# Fitting a nanobody to a PIN domain protein

The target was a predicted nucleic acid-binding protein with a PIN domain, from Pseudomonadota: MANKTGIDTNVLVRYLTQDDDVQAKIASNFLENLTLENQGFINNVVIVELIWVLSRHYQKPREYIAMILDEILCMPIFTFENKILLTEVLHIYKNSHADFSDILIRKINELNGCQQTVTFDKRAYKQAGMMALTSDFK

The starting binder was this nanobody: EVQLVESGGGLVQAGGSLRLSCAASGSFSVLGQMRWYRQAPGKQRELVASISIVDSTKYVDSVKGRFTISRDNAENTLYLQMNSLKPEDTAVYYCWDKKLGAENKKYWGQGTQVTVSS

Computed backbone of the complex, before any changes:
Amino acid sequence: MANKTGIDTNVLVRYLTQDDDVQAKIASNFLENLTLENQGFINNVVIVELIWVLSRHYQKPREYIAMILDEILCMPIFTFENKILLTEVLHIYKNSHADFSDILIRKINELNGCQQTVTFDKRAYKQAGMMALTSDFK
Amino acid sequence: EVQLVESGGGLVQAGGSLRLSCAASGSFSVLGQMRWYRQAPGKQRELVASISIVDSTKYVDSVKGRFTISRDNAENTLYLQMNSLKPEDTAVYYCWDKKLGAENKKYWGQGTQVTVSS
Repeated sequence: MANKTGIDTNVLVRYLTQDDDVQAKIASNFLENLTLENQGFINNVVIVELIWVLSRHYQKPREYIAMILDEILCMPIFTFENKILLTEVLHIYKNSHADFSDILIRKINELNGCQQTVTFDKRAYKQAGMMALTSDFK
Repeated sequence: EVQLVESGGGLVQAGGSLRLSCAASGSFSVLGQMRWYRQAPGKQRELVASISIVDSTKYVDSVKGRFTISRDNAENTLYLQMNSLKPEDTAVYYCWDKKLGAENKKYWGQGTQVTVSS
């Protein structure tokens, strides 16, 4: 049975960016010592926060963010809340203009029995498969 | 297994330029940083430059403004553009990569000699 240690967003950010020498060394040592028997756990919130940091702070394009997520999902030292779900969401993200978080929200809601997800956000209902919420909704 | 092969070294006059390349037979580690190191005769190997997956770069002070590290993911290649070369830059230059995982393997290239004559 593998042990798990939860990984916060800033640990991944320090490792990936190397922008703080002390914390980057600590993060690197931690990640380098993960094994199949002592894995790092990355939840959906951390995934969404990481995408936000890469997109907004480091202004990386969608294709580059998708490449980084592919690598993270494929690392055997990591586990996730639902890897199959994240892989599917990433596939949709690569083949559309939808935001990753909007796709993930919709897919999580579908897994929880929701027939639809309503939104005011034009990109979400045009690109991510959500439904526009209007005054006529019953 | 990854093999790293450096190229582009040689003999150059002070003030000149060289572009080093490091080709990988497998993938570079995309989650970590990639690095160039150098080792001058009688000295320890020192970090010269690094580039992160978010394209943040770092340089040792002695090369800032003269050297530029870059990468080409499509060609699976790491570069070091060296301008305004000085005799103090004479060294064997190595690229370096490390893969995360159960083995934590570090990969060094064979090195390429850069000689800057005064």

The site combined hydrophobic target residues, including Leu16, Ile68, Ile72 and Met75, with polar ones such as Thr17 and Gln18 and the charges of Glu32, Lys60 and Glu71. Of the nanobody's three binding loops, CDR1 lay against target Glu71 and Met75, CDR2 ran along Leu16 to Gln18 and reached Lys60, and CDR3 covered Tyr15 and Glu32. Numbering runs sequentially along each chain, without an antibody scheme.

All structures and outcomes were computed by predicting complexes and comparing their interfaces, and none was measured. Each mutant was judged against the template, meaning the best design up to that point.

## CDR1 and CDR2 around target Leu16 to Gln18

The first mutant carried Q33L in CDR1, where the glutamine had rested against target Gln18. It came out level with the template in the prediction and was not kept. Leucine also leaned on Gln18, suggesting that this contact did not need a polar amide.

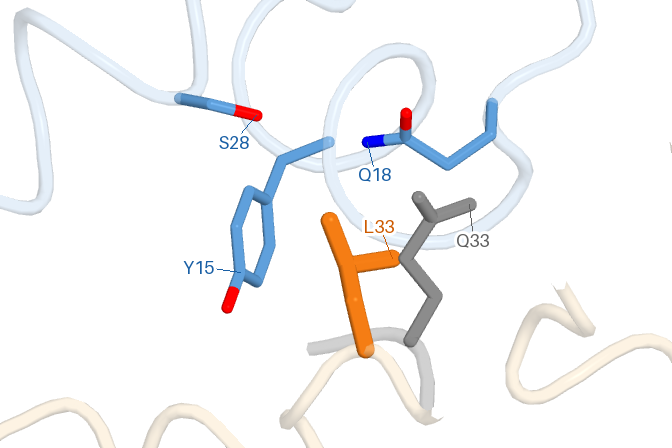
Q33L beside target Tyr15, Gln18 and Ser28, with the old side chain gray, the new one orange and target residues blue. Throughout, dashed lines are the polar contacts of just the one model drawn; the text goes by what most predictions agree on, which may be fewer bonds.

Next, L31I in CDR1 was paired with S52D in CDR2. Binder Leu31 had nestled among target Leu16, Glu71, Ile72 and Met75, while Ser52 touched target Thr17. The pair was predicted to destabilize the complex. The binder could not be placed reliably, so the effects of the new branching and the new charge remained unclear.

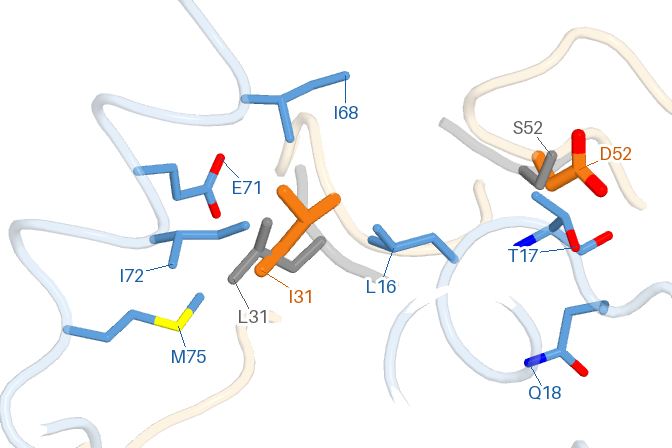
L31I and S52D among target Leu16, Thr17, Glu71, Ile72 and Met75.

S52L changed only the serine beside target Thr17. This mutant was expected to be a weaker binder. The new leucine met target Gln18 instead, and binder Leu31 lost touch with target Leu16, as though the extra bulk had shifted the loops.

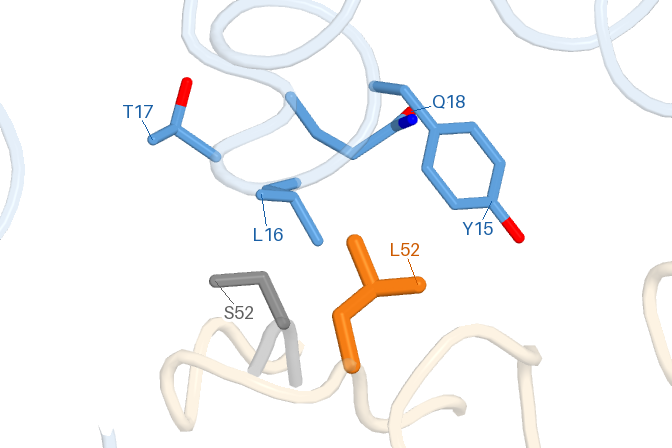
S52L alongside target Tyr15 to Gln18.

S52Y put a ring next to target Thr17, while K58S removed a CDR2 lysine that had formed a salt bridge with target Asp21 and a hydrogen bond to the Gln18 backbone. The mutant came out behind in the prediction. With no trustworthy structure, crowding and the loss of the lysine were both plausible causes.

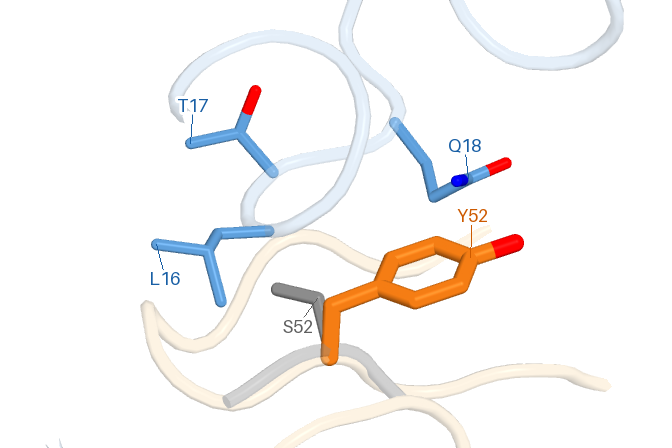
S52Y near target Leu16, Thr17 and Gln18.

With S52H alone, histidine took the serine's place against target Thr17. The prediction put it far behind the template. No dependable binding geometry emerged, but a rigid ring may have needed more room than this spot offered.

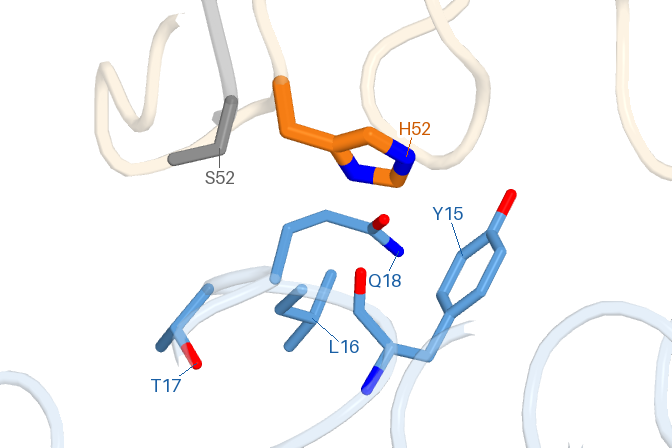
S52H beside target Tyr15 to Gln18.

L31D introduced a charge where the binder's leucine had contacted target Leu16, Glu71, Ile72 and Met75. A less stable complex was predicted. Aspartate only grazed target Tyr15 and Met75, although binder Ala102 picked up target Leu36. A carboxylate probably suited neither the greasy surface nor the nearby negative charge of Glu71.

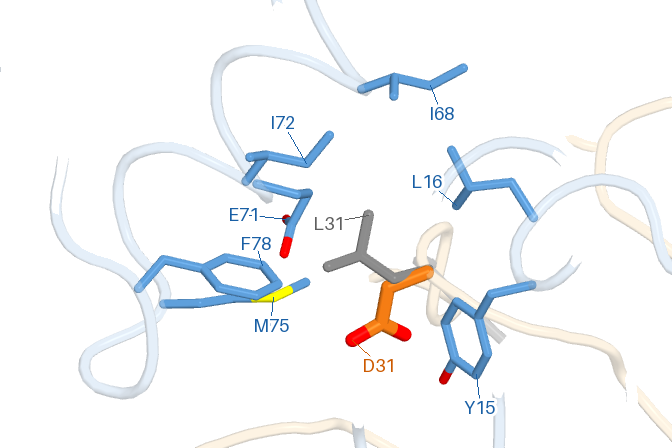
L31D with target Tyr15, Leu16, Glu71, Ile72 and Met75.

## CDR2 between target Thr17 and Lys60

S52E and D55Q replaced the serine at target Thr17 and an aspartate that had formed a salt bridge with target Lys60. The result was expected to be a much weaker binder. Its placement was uncertain, leaving no contacts to explain the drop.

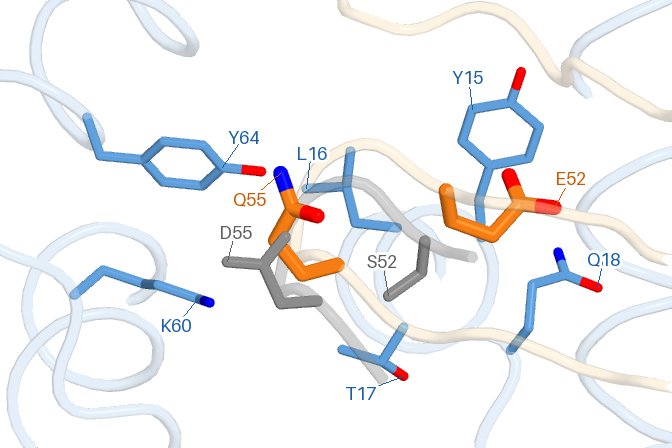
S52E and D55Q near target Thr17, Gln18, Lys60 and Tyr64.

Another mutant combined G32T, S52G and S56D. Binder Gly32 had brushed target Tyr15, Ser52 had sat against Thr17, and Ser56 had skimmed Thr17 and Tyr58. It fell behind in the prediction, without a clear docking arrangement. Glycine could not have crowded position 52, so added flexibility or either companion replacement may have been responsible.

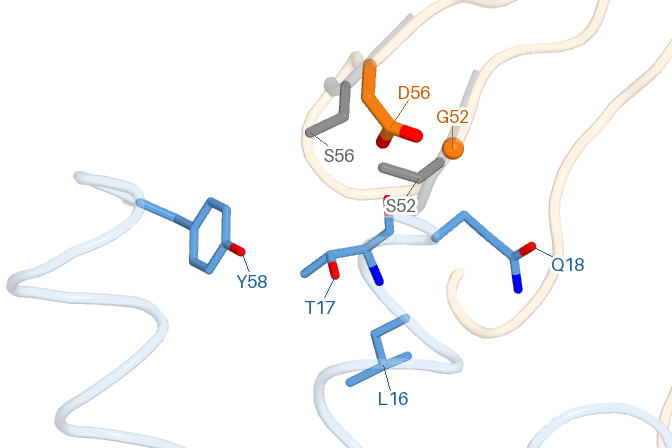
S52G and S56D with target Leu16, Thr17, Gln18 and Tyr58.

D55G removed the partner of target Lys60, and N104S shortened a CDR3 asparagine that had touched target Glu32 and hydrogen-bonded to its backbone. Predicted stability was essentially unchanged, and the template stayed. Gly55 made no lasting contact and Ser104 scarcely reached Glu32. New hydrogen bonds may have compensated: binder Ser52 and Ser56 bonded to the target backbone at Leu16 and Thr17, and binder Asn73 to target Tyr64.

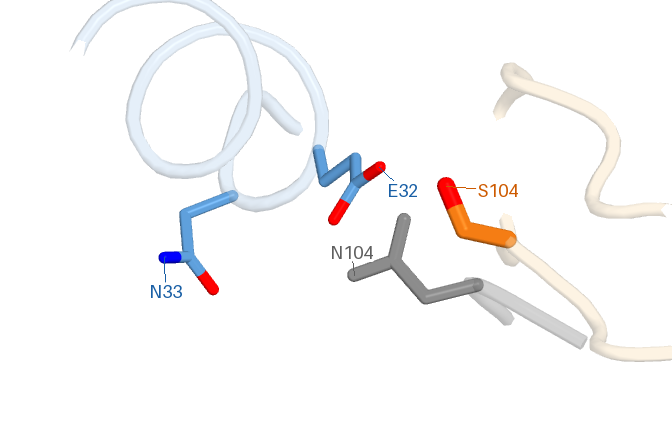
N104S beside target Glu32 and Asn33.

S52V, D55N and S56W together altered CDR2's contact with target Thr17, its salt bridge to Lys60 and its light touch on Tyr58. They were predicted to destabilize the complex severely. The model settled on no reliable arrangement, so crowding by valine or tryptophan was only a possibility.

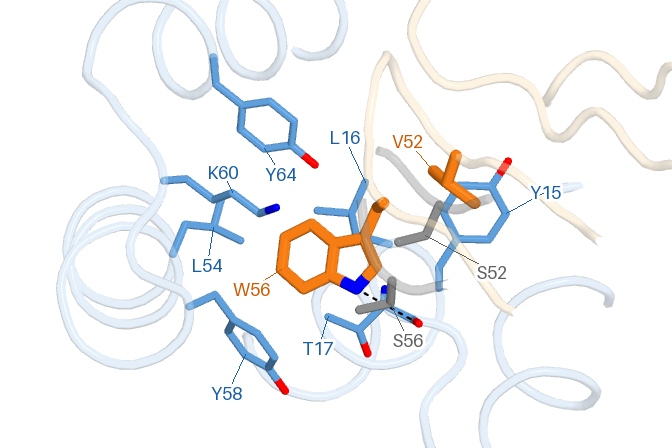
S56W and S52V near target Leu16, Thr17, Tyr58 and Lys60.

## The hydrophobic surface from target Tyr15 to Pro76

I53V trimmed a CDR2 isoleucine that had lain against target Leu16, Tyr64 and Ile68, and A102L enlarged a CDR3 alanine with no consistent target contact. This mutant came out ahead in the prediction and became the template.

Leu102 now reached target Leu36 and Pro76. Val53 gave up packing against target Tyr64 but kept its backbone hydrogen bond there, still touched Leu16 and Ile68, and added a backbone bond to Leu16. Elsewhere, binder Ser29 bonded to target Glu71 and Gln33 engaged target Tyr15, while binder Leu31 left target Leu16. Wider hydrophobic coverage, a better seated CDR2 or both could explain the gain.

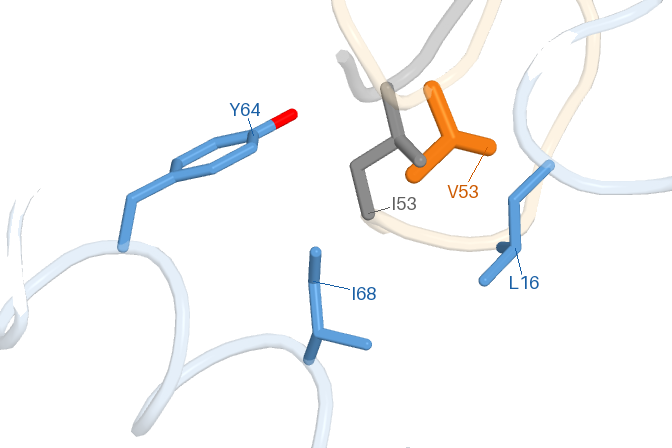
I53V among target Leu16, Tyr64 and Ile68.

On this template came S29N, S56G and N104S. Binder Ser29 had hydrogen-bonded to target Glu71, Ser56 had grazed Thr17 and Tyr58, and Asn104 had bonded to the Glu32 backbone. Much weaker binding was predicted, and the complex could not be modelled with confidence. Because N104S had been tolerated alongside D55G, the other two replacements seemed likelier causes.

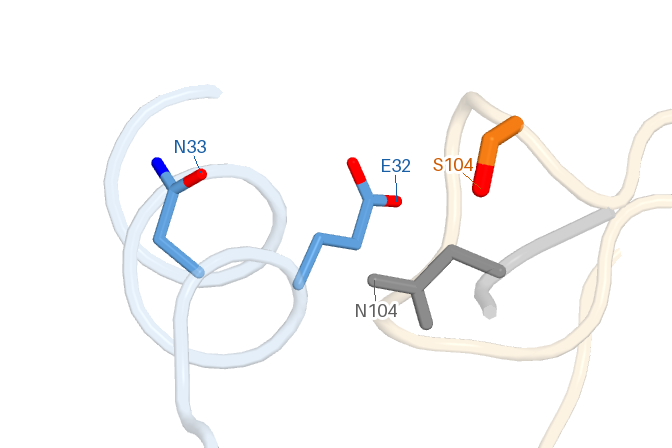
N104S near target Glu32 and Asn33, overlaid on the template's pose.

L31I, S56Y and L100K spanned all three loops. Binder Leu31 had contacted target Glu71, Ile72 and Met75, and Ser56 had lightly met Thr17 and Tyr58. Binder Leu100 had sat among the target's Tyr15, Leu31, Glu32, Met75 and Ile77. The mutant came out far behind in the prediction.

Ile31 remained well packed and Tyr56 found target Gln18 and Asp19, but Lys100 retained only Met75, and binder Gln33 let go of target Tyr15. Placing a charge in the hydrophobic seat of Leu100 was the likeliest problem, though it was not tested alone.

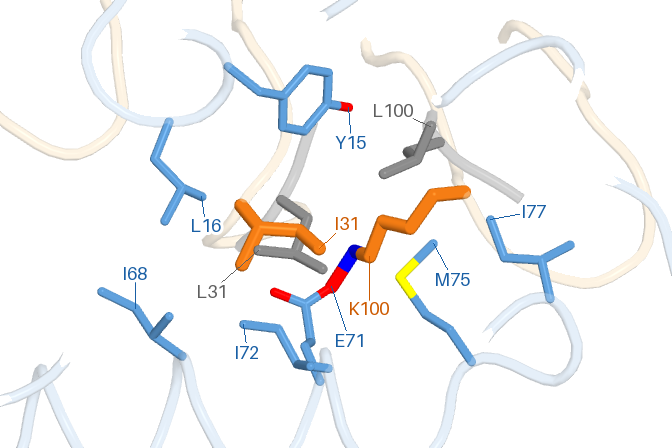
L31I and L100K with target Tyr15, Glu71, Ile72, Met75 and Ile77.

Q33L was then tried on the current template, where the glutamine touched target Tyr15 and Gln18 and hydrogen-bonded to the Tyr15 backbone. The replacement was predicted to stabilize the complex and was carried forward. Leucine lost the hydrogen bond but packed against both residues, perhaps offering the tyrosine a better nonpolar partner. In the starting design it had packed only against Gln18, which may explain why it made no difference there.

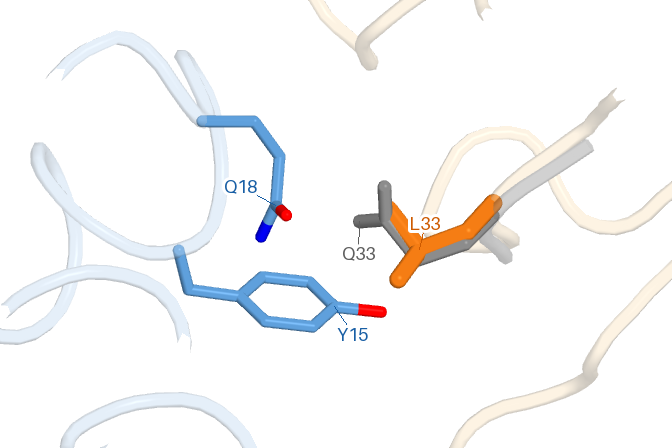
Q33L against target Tyr15 and Gln18.

## CDR3 around target Glu32

K99R, N104S and K106Q all lay in CDR3. Neither lysine had held a steady contact, whereas Asn104 had touched target Glu32 and bonded to its backbone. Expected to be a stronger binder, this mutant became the template. Ser104 stayed against Glu32 without the hydrogen bond, and Arg99 and Gln106 found no regular partners. Binder Phe28 gained target Met67, while Leu102 lost target Ile77. These contacts did not clearly explain the improvement.

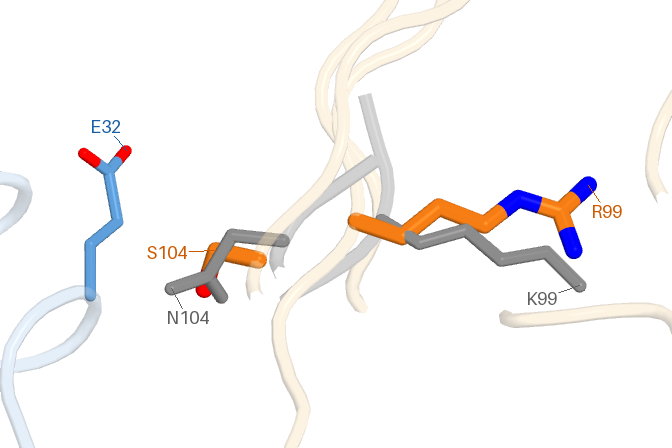
N104S and K99R with target Glu32.

S29Y, L100I and L102Y followed. Binder Ser29 had bonded to target Glu71, Leu100 had touched the target's Tyr15, Leu31, Glu32 and Met75, and Leu102 had covered target Leu36 and Pro76. The prediction placed this mutant behind the template. Ile100 kept the same partners, but Tyr29 traded its hydrogen bond for packing against target Glu71 and Met75, and Tyr102 made no stable contact. The losses at positions 29 and 102 were thus the more plausible causes.

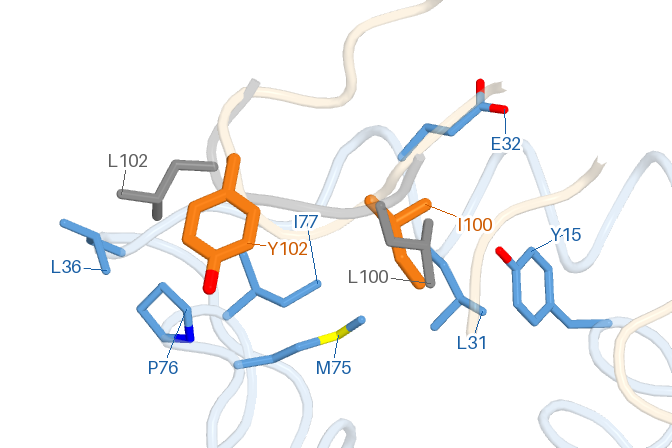
L100I and L102Y near target Tyr15, Leu31, Glu32, Leu36, Met75 and Pro76.

## The valines facing target Tyr58 and Tyr64

V30K, V53M and S56Q were made together. Binder Val30 had lain against target Tyr64, Met67, Ile68 and Glu71, Val53 against Leu16 and Ile68, and Ser56 loosely beside Thr17 and Tyr58. A large loss of stability was predicted.

Lys30 kept only a faint contact with target Glu71, despite their opposite charges, and binder Phe28 and Leu31 lost target Met67 and Ile72, respectively. Met53 preserved its backbone bonds but exchanged target Ile68 for Tyr15, and Gln56 rested on Tyr58. Loosened hydrophobic packing along CDR1 probably contributed.

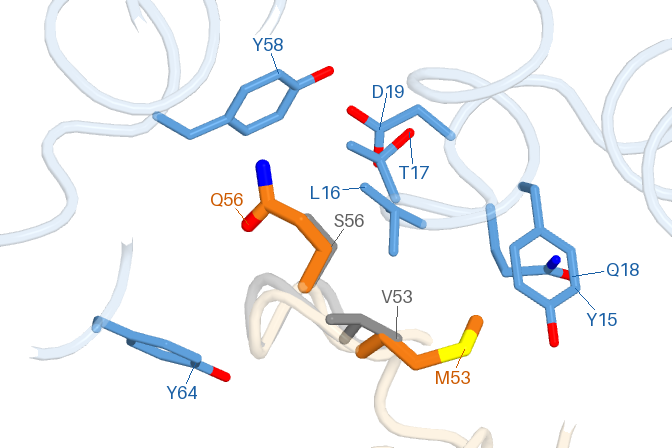
V53M and S56Q with target Tyr15, Leu16, Tyr58 and Tyr64.

S52Y was combined with V54D. Binder Ser52 had hydrogen-bonded to the target backbone at Leu16 and Thr17, while Val54 had touched target Leu16, Thr17 and Tyr58 and made backbone bonds to Leu16 and Lys60. This mutant was expected to be a far weaker binder. No credible placement was found, but a bulky ring in a tight spot and a charge against nonpolar surface could each have hurt.

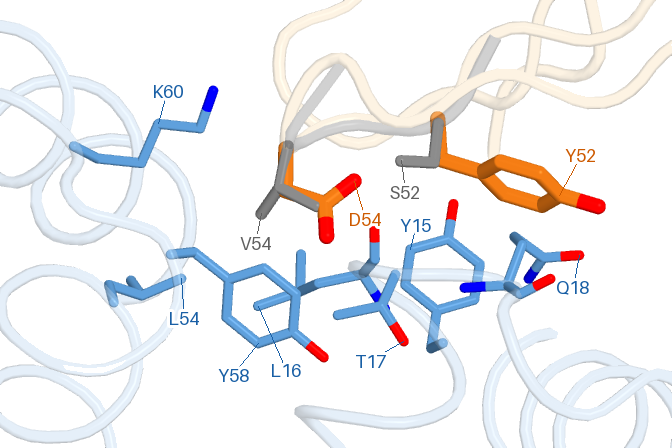
V54D and S52Y near target Leu16, Thr17, Tyr58 and Lys60, overlaid on the template's pose.

## The whole interface

The best design carried Q33L, I53V, K99R, A102L, N104S and K106Q, and came out far ahead of the starting nanobody in the prediction, with a confidently modelled interface.

Its sequence was: EVQLVESGGGLVQAGGSLRLSCAASGSFSVLGLMRWYRQAPGKQRELVASISVVDSTKYVDSVKGRFTISRDNAENTLYLQMNSLKPEDTAVYYCWDKRLGLESKQYWGQGTQVTVSS

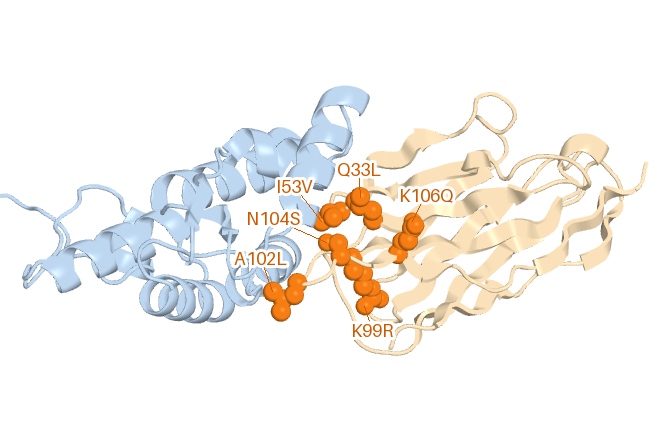
The final complex, with the target pale blue, the binder pale orange and side chains that differ from the start as orange spheres.

Against this target, the predictions favored aliphatic side chains on all three loops. In CDR1, Val30 and Leu31 covered the target surface from Tyr64 to Met75, and Leu33 met Tyr15 and Gln18. In CDR2, Val53 and Val54 held target Leu16 through both packing and backbone hydrogen bonds. In CDR3, Leu100 sat between target Tyr15 and Met75, and Leu102 extended the interface to Leu36 and Pro76.

Around this core, the favored design kept small hydrogen-bonding side chains, with Ser29 at target Glu71 and Ser52 at the backbone of Leu16 and Thr17. Every mutant that replaced Ser52 fell behind, although only leucine and histidine were tried alone. Binder Lys58 and Lys98 paired with target Asp21 and Glu32, while the salt bridge from Asp55 to target Lys60 appeared dispensable in one mutant.

The predictions argued most directly against bulk at binder position 52 and a negative charge at 31. Less directly, through combined replacements, they disfavored charges at 30, 54 and 100 and tyrosines at 29 and 102.